The target is the ribonuclease P protein component from Planctomycetia: MTDNRFPPQRRLRSREDFAIFYADHLHAADEVLVLLARRNGRDVTRLGLSVSRKVGNAVERNRWKRRLREVFRQCQADLPPGLDLVIRPRKGAACDYHAIRRSLLPLVRRAARKLQHASK

The starting nanobody, numbered sequentially like the target: EVQLVESGGGLVQPGGSLRLSCAASGFTDPPPVMAWFRQAPGKEREFVAESFFGGSFSYGASVVGRFTMSRDDSKNTVYLQMNSLRAEDTAVYYCAALYFDDGDYVRLYWGQGTLVTVSS

This is the structural model for those sequences.
Amino acid sequence: MTDNRFPPQRRLRSREDFAIFYADHLHAADEVLVLLARRNGRDVTRLGLSVSRKVGNAVERNRWKRRLREVFRQCQADLPPGLDLVIRPRKGAACDYHAIRRSLLPLVRRAARKLQHASK
Amino acid sequence: EVQLVESGGGLVQPGGSLRLSCAASGFTDPPPVMAWFRQAPGKEREFVAESFFGGSFSYGASVVGRFTMSRDDSKNTVYLQMNSLRAEDTAVYYCAALYFDDGDYVRLYWGQGTLVTVSS
Repeated sequence: MTDNRFPPQRRLRSREDFAIFYADHLHAADEVLVLLARRNGRDVTRLGLSVSRKVGNAVERNRWKRRLREVFRQCQADLPPGLDLVIRPRKGAACDYHAIRRSLLPLVRRAARKLQHASK
Repeated sequence: EVQLVESGGGLVQPGGSLRLSCAASGFTDPPPVMAWFRQAPGKEREFVAESFFGGSFSYGASVVGRFTMSRDDSKNTVYLQMNSLRAEDTAVYYCAALYFDDGDYVRLYWGQGTLVTVSS
């Protein structure tokens, strides 16, 4: 019952209920990827991977990791700088370079806008 | 059932050290973000330290250089080594995790807290 520490009235955005703001401002998703992002205070964006056992066996998970790293490397210059990213493939998504590439850049830009808005 | 259990709090003299632990259970994969927050009596909850997936650590300004966070994925546990403790470090320390639930939504989970008292 860990979630009962955040009673319903705190969902109304009280100044003490940062949990809802924190999760919402870090997160973006589409049908291919789920993304967590934070500003890192550096001038480069860095990649972390969260590949669930639900996407497949170790071979399939390593294929996902390799493909995600490849797409990130190819897109890195076009990404907003200064972010730490965690990228997770959605269950059922195809491990396809082009699908991942089409997902990644818009998701990172959306997360960057959420983080910029929260800081203001 | 997801749980975060803090331990290692106690009474310590100024200048002393403590090591806090937070054991995470019920997650299917290690949470991509684990963090420490603290709350002193009559104060708002304050960010202390964060582990972003991939080994990136960041710290609050009041603790940088004195506190060190570390992570042991084999035990699903994060640690906070607190050195050069001061009276103003007295607080209940909370472990938190950002994690993907069954629907790939991001949720924030909290532990119950462990009390650290820095006093002569």

All structures and binding effects described here are computed predictions, not laboratory measurements.

## Mutant 1

Q: With binder Glu50 to Phe, Phe100 to Tyr and Leu108 to Lys, is this a stronger or weaker binder than the starting design?

A: Much weaker, by prediction. Binder Glu50 had hydrogen-bonded to target Tyr22 and paired with Arg38, which phenylalanine cannot do, and lysine brings charge where leucine touched target Ala19. The mutant has no reliable pose, so these explanations are inferences. The start remains the working design.

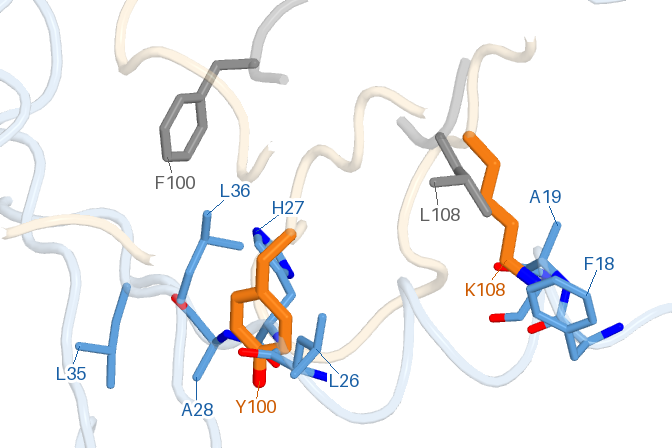
Phe100 to Tyr and Leu108 to Lys overlaid on the earlier pose, with old side chains gray, new ones orange and target residues, including Ala19 and Leu36, blue. The close-ups each come from a single predicted structure, whose polar contacts are dashed; the text follows the consensus of the predictions, so the two can differ.

## Mutant 2

Q: Do binder Phe52 to Ala, Phe53 to Tyr and Leu108 to Ile make binding tighter or looser?

A: Far looser, the prediction says. Binder Phe52, in CDR2, had covered target Leu36, Arg38 and Asp84 through Val86. Alanine probably leaves that surface bare, though no dependable pose emerges to show it.

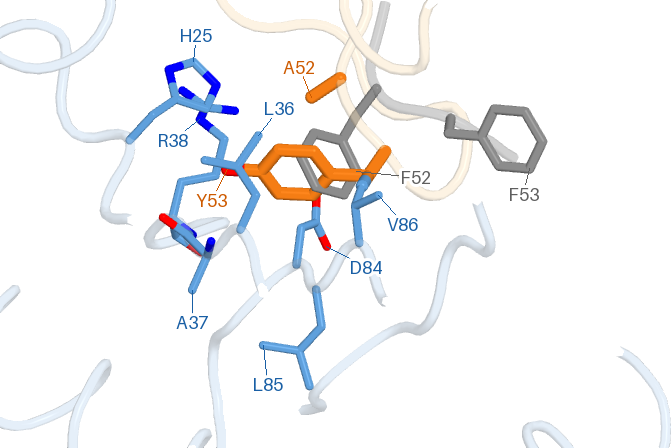
Phe52 to Ala and Phe53 to Tyr, with target Leu36, Arg38 and Val86.

## Mutant 3

Q: After Leu98 to Ile, Asp104 to Gly and Val106 to Ala, does the binder hold on as well as before?

A: No, it is predicted to hold on less well. Binder residue 98 keeps target Tyr22 but loses Ala23 and Leu26. Glycine gives up a salt bridge to target Arg88, and alanine falls short of target His27 and Leu36. The pose shifts, and new contacts with target Arg15 apparently cannot compensate.

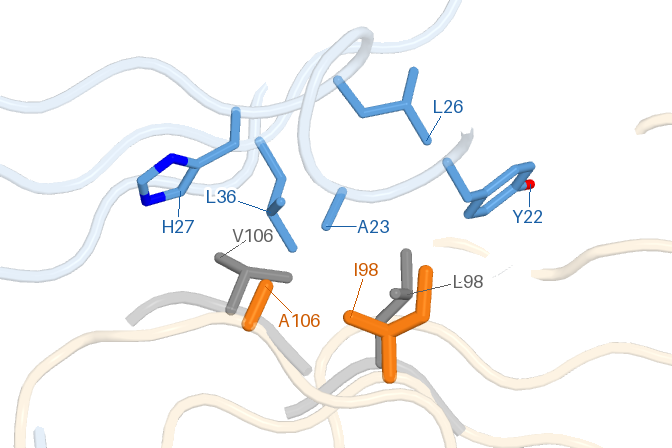
Leu98 to Ile and Val106 to Ala, with target Tyr22, His27 and Leu36.

## Mutant 4

Q: Would Phe52 to Thr, Leu98 to Tyr and Phe100 to Ile improve our binder?

A: No, a large setback is predicted, with no trustworthy pose. Both binder phenylalanines had rested on target Leu36, and Phe100 also met target Val34 and Arg88. Smaller, branched side chains may cover these strands poorly.

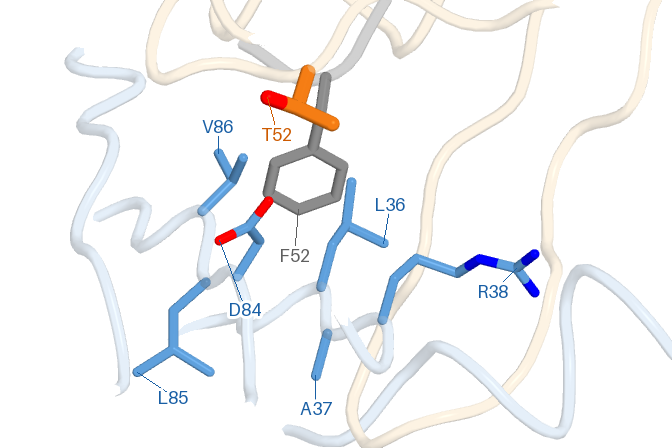
Phe52 to Thr overlaid on the earlier pose, with target Leu36, Arg38 and Val86.

## Mutant 5

Q: Will the nanobody bind worse with Asp29 to Ser, Val33 to Ile and Arg107 to Glu?

A: Yes, worse in the model. Neutral serine loses the salt bridges to target Arg53 and Arg88. In a shifted pose, binder Glu107 pairs with target Arg11 and Arg13, and binder Ile33 meets target Tyr22 and His25. New salt bridges evidently do not guarantee a net gain.

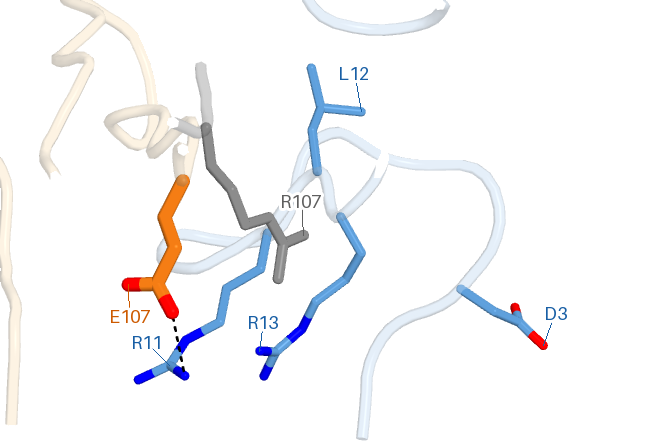
Arg107 to Glu, with target Arg11 and Arg13.

## Mutant 6

Q: What is the expected outcome of binder Phe52 to Tyr, Arg107 to Tyr and Leu108 to Ser?

A: Probably greatly diminished binding. The model cannot place this mutant with confidence. Binder Arg107 had no lasting contact, so suspicion falls on the hydroxyl added at well-packed position 52 and on the lost leucine beside target Ala19.

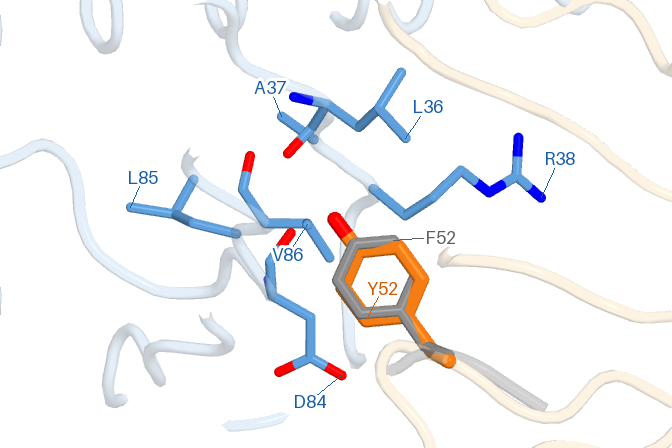
Phe52 to Tyr overlaid on the earlier pose, with target Leu36, Asp84 and Val86.

## Mutant 7

Q: Is the binder stronger or weaker with Leu98 to Ile and Val106 to Leu?

A: Neither; predicted binding is about equal. Binder Ile98 only grazes target Tyr22, and binder Leu106 keeps target His27 but loses Leu36. A new salt bridge from binder Asp104 to target Arg90 may offset the thinner packing. The working design is still the starting sequence.

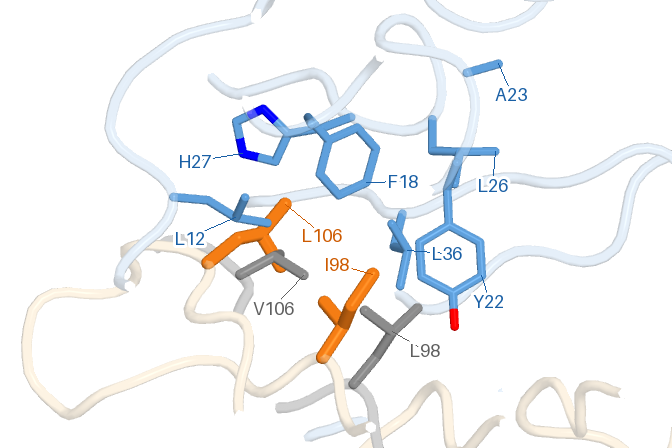
Leu98 to Ile and Val106 to Leu, with target Tyr22, His27 and Leu36.

## Mutant 8

Q: Is binding tighter or looser with binder Asp29 to Asn, Phe52 to Leu, Phe100 to Lys and Tyr109 to Phe?

A: Much looser, as computed, and without a settled pose. The binder loses an acid that paired with target Arg88 and gains a lysine where its Phe100 touched that same arginine. Charge repulsion could compound the loss of two packing rings.

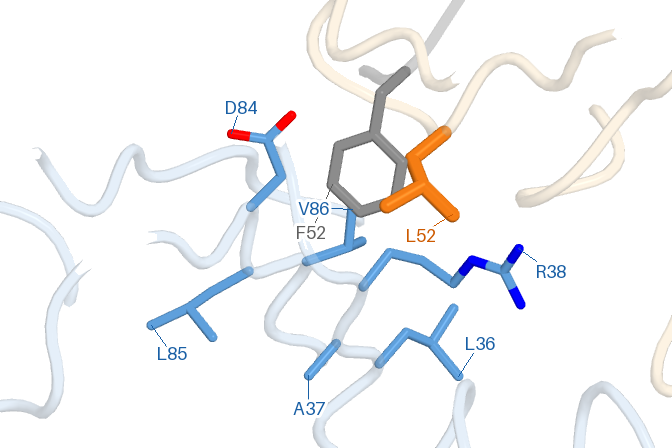
Phe52 to Leu, with target Leu36, Arg38 and Val86.

## Mutant 9

Q: Does the binder keep its grip with Leu98 to Phe, Asp102 to Gly and Leu108 to Phe?

A: No, its predicted grip weakens. Glycine cannot make the former salt bridge to target Lys54, and two rings may crowd the target helix carrying Ala19, Tyr22 and Ala23. The pose is too uncertain to confirm this.

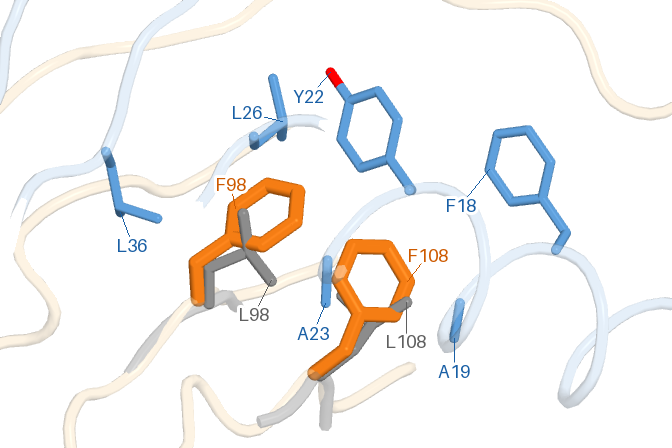
Leu98 to Phe and Leu108 to Phe, with target Ala19, Tyr22 and Ala23.

## Mutant 10

Q: Would adopting Phe52 to Tyr, Phe100 to Tyr and Asp104 to Gly improve the working design?

A: No, it is a predicted setback. Two binder rings on a partly hydrophobic surface gain hydroxyls, which can be costly to bury, and an acid paired with target Arg88 disappears. With no credible pose, the cause stays open.

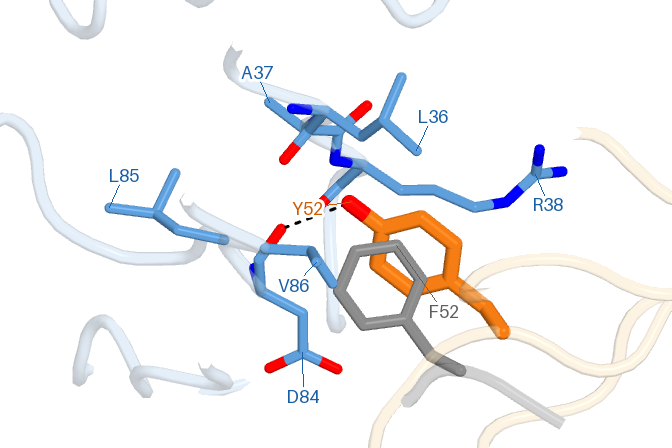
Phe52 to Tyr, with target Leu36, Arg38 and Asp84.

## Mutant 11

Q: Is the nanobody going to bind worse with Val33 to Ile, Phe53 to Leu, Ser56 to Asp and Gly103 to Glu?

A: No, better, according to the prediction. Binder Ser56 had hydrogen-bonded to target Arg46 and Asp84; aspartate makes a salt bridge to that arginine, a plausible gain. As the pose shifts, binder Ile33 settles against target Tyr22, and binder Leu53 trades target Gly48 and Leu49 for Val86. Binder Glu103 only brushes the target. No single replacement can take the credit, and all four enter the working design.

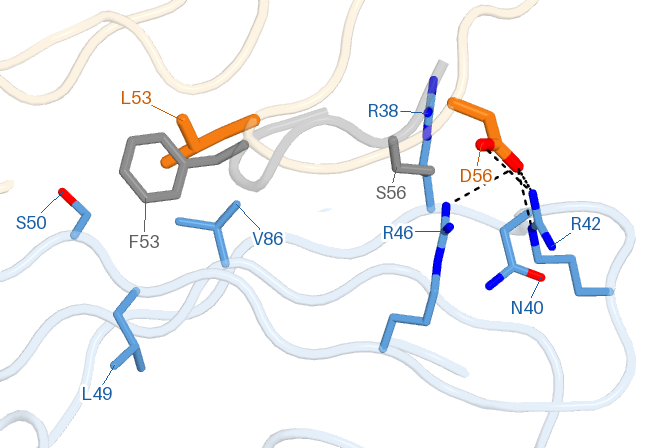
Ser56 to Asp and Phe53 to Leu, with target Arg46, Leu49 and Val86.

## Mutant 12

Q: What should we expect from binder Gly55 to Gln and Ser58 to Arg?

A: Probably improved binding. Where glycine made no steady contact, glutamine lies against target Arg46 and Asp84 and hydrogen-bonds to the arginine, seemingly filling unused space. In a shifted pose, binder residue 58 swaps a hydrogen bond with target Arg38 for a salt bridge to target Asp24, although its positive charge sits close to that arginine. Both replacements are carried forward.

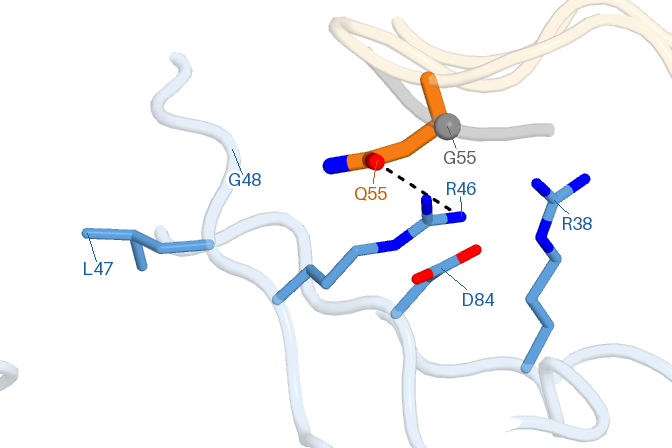
Gly55 to Gln, with target Arg46 and Asp84.

## Mutant 13

Q: With Glu50 to Asp, Phe100 to Leu and Asp102 to Phe, does the binder hold on as well as the new working design?

A: No, less well in the model. Binder Asp50 keeps the salt bridge to target Arg38 but loses His25, while binder Leu100 loses target Val34, Ser50 and Val86. Shorter reach may cost more than binder Phe102 gains by leaning on target Lys54.

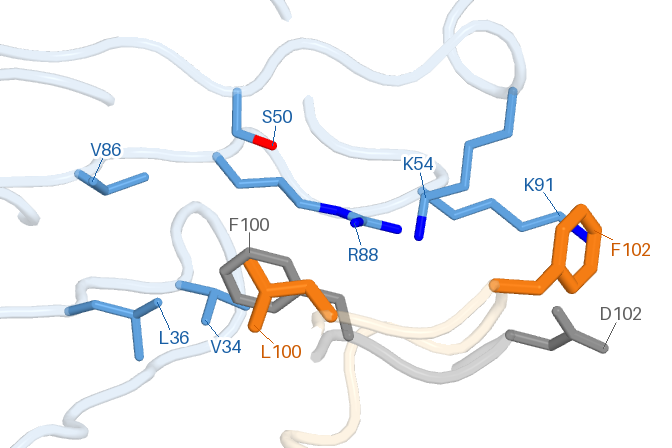
Phe100 to Leu and Asp102 to Phe, with target Leu36, Lys54 and Arg88.

## Mutant 14

Q: Would Asp29 to Gly, Leu53 to Tyr, Arg58 to Lys and Leu108 to Ser give us a better binder?

A: No, the computed result is a setback. The pose moves, and binder positions 29 and 58 lose their salt bridges to target Arg88 and Asp24, respectively. Tyrosine merely skims the surface, and serine lets go of target Phe18 and Tyr22. Any of these losses could contribute.

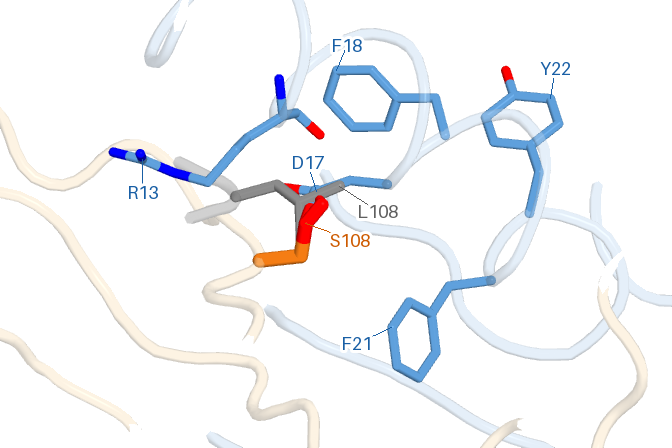
Leu108 to Ser, with target Phe18, Phe21 and Tyr22.

## Mutant 15

Q: Which describes the binder with Gln55 to Phe, Arg58 to Gln and Leu98 to Ile: stronger or weaker?

A: Stronger, by prediction. In a shifted pose, binder Phe55 spreads across target Arg46, Leu47, Gly48, Asp84 and Leu85. Binder Gln58 gives up the salt bridge to target Asp24 but rests on Arg38 and hydrogen-bonds to the backbone of Arg39. Binder Ile98 touches target Tyr22 and Leu36. Broader packing and relief of charge repulsion may both help, and all three replacements join the working design.

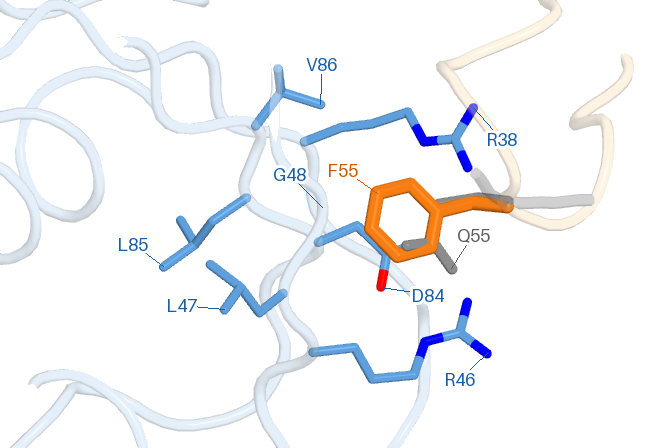
Gln55 to Phe, with target Arg46, Leu47 and Asp84.

## Mutant 16

Q: Do binder Phe52 to Leu, Asp56 to Ala, Ile98 to Thr and Tyr105 to Leu tighten or loosen binding?

A: They are predicted to loosen it greatly. Binder Ala56 retains a backbone hydrogen bond to target Arg38 but loses the salt bridges to Arg42 and Arg46. Binder Leu52 no longer covers target Leu36 and Ala37, and binder Thr98 leaves target Tyr22. Charge pairing and packing appear to suffer together.

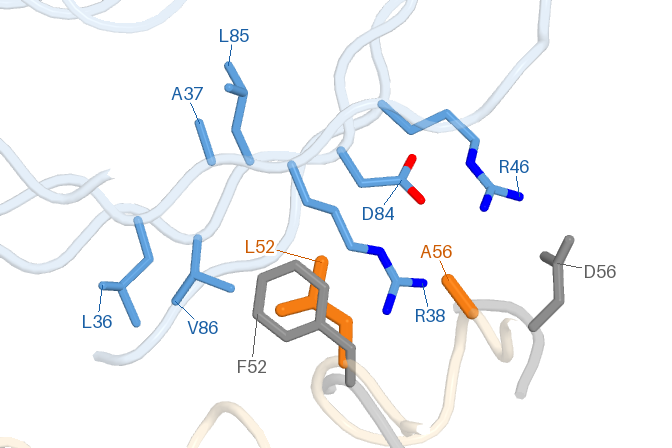
Phe52 to Leu and Asp56 to Ala, with target Leu36, Arg38 and Arg46.

## Mutant 17

Q: Will binder Asp101 to Tyr and Asp102 to His make binding worse?

A: Yes, far worse, as modelled. These acids only lightly touched target Arg88 and Lys54, so their direct contacts do not explain so large a drop. They may supply longer-range attraction or shape CDR3: the pose shifts, and binder Asp104 exchanges target Arg88 for Arg90.

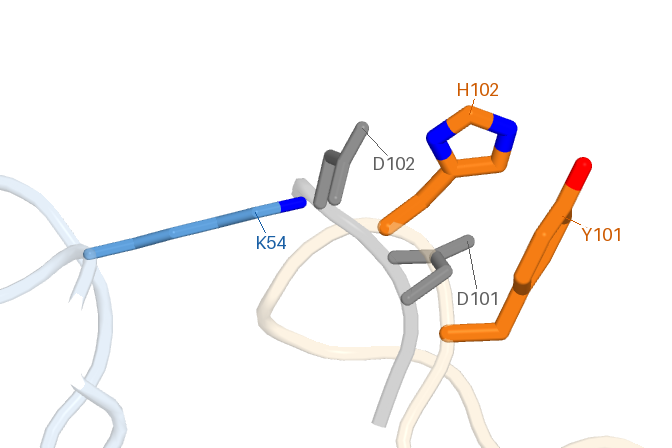
Asp101 to Tyr and Asp102 to His, with target Lys54.

## Mutant 18

Q: What outcome is expected from binder Asp29 to Glu, Leu53 to Phe and Tyr105 to Phe?

A: Probably improved binding. Binder Glu29 preserves the salt bridge to target Arg88, and the restored ring at 53 adds target Gly48 and Leu49 to Val86. Binder Phe105 stays peripheral, while binder Glu103 gains a backbone hydrogen bond to target Arg90. The wider packing may help in this setting, though leucine at 53 also came with an earlier gain. All three replacements are kept.

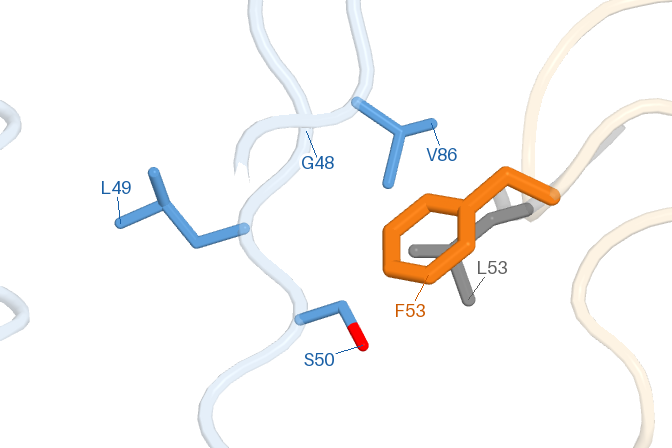
Leu53 to Phe, with target Gly48, Leu49 and Val86.

## What this target wants

Mutant 18 is the best design overall, with a confidently modelled interface and far better predicted binding than the start: EVQLVESGGGLVQPGGSLRLSCAASGFTEPPPIMAWFRQAPGKEREFVAESFFGFDFQYGASVVGRFTMSRDDSKNTVYLQMNSLRAEDTAVYYCAAIYFDDEDFVRLYWGQGTLVTVSS

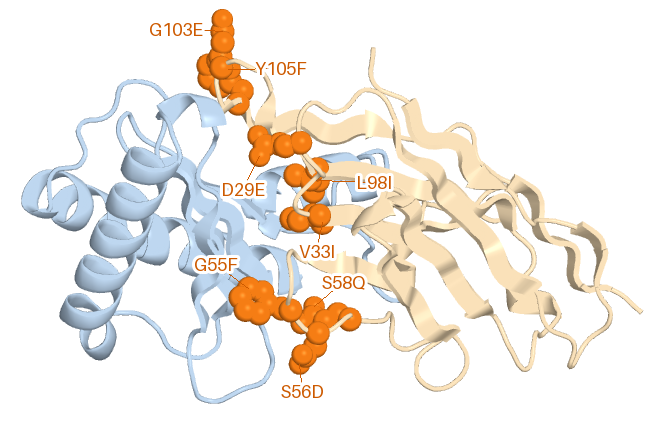
The final complex, with the target pale blue, the binder pale orange and side chains that differ from the start as orange spheres.

The predictions favor phenylalanines on the target's strands, around Leu36, Arg46 and Val86. Every mutant that replaced binder Phe52 or Phe100 fared worse, even with tyrosine, and binder Phe53 and Phe55 extend that packing.

They also favor acids facing the target's basic residues: binder Asp or Glu at 29 for target Arg88, binder Glu50 for target Arg38, binder Asp56 for target Arg42 and Arg46, and binder Asp104 for target Lys54 and Arg88. Near the target's Ala19 to His27 stretch, they favor medium aliphatic side chains on the binder: Leu or Ile at 98, Val or Leu at 106, and Leu at 108.

Replacements always came in groups, so each preference is an inference. On balance, the predictions argue against shrinking or hydroxylating the binder's rings at 52 and 100, making position 108 polar, or removing the acids at 29, 50, 56 and in CDR3.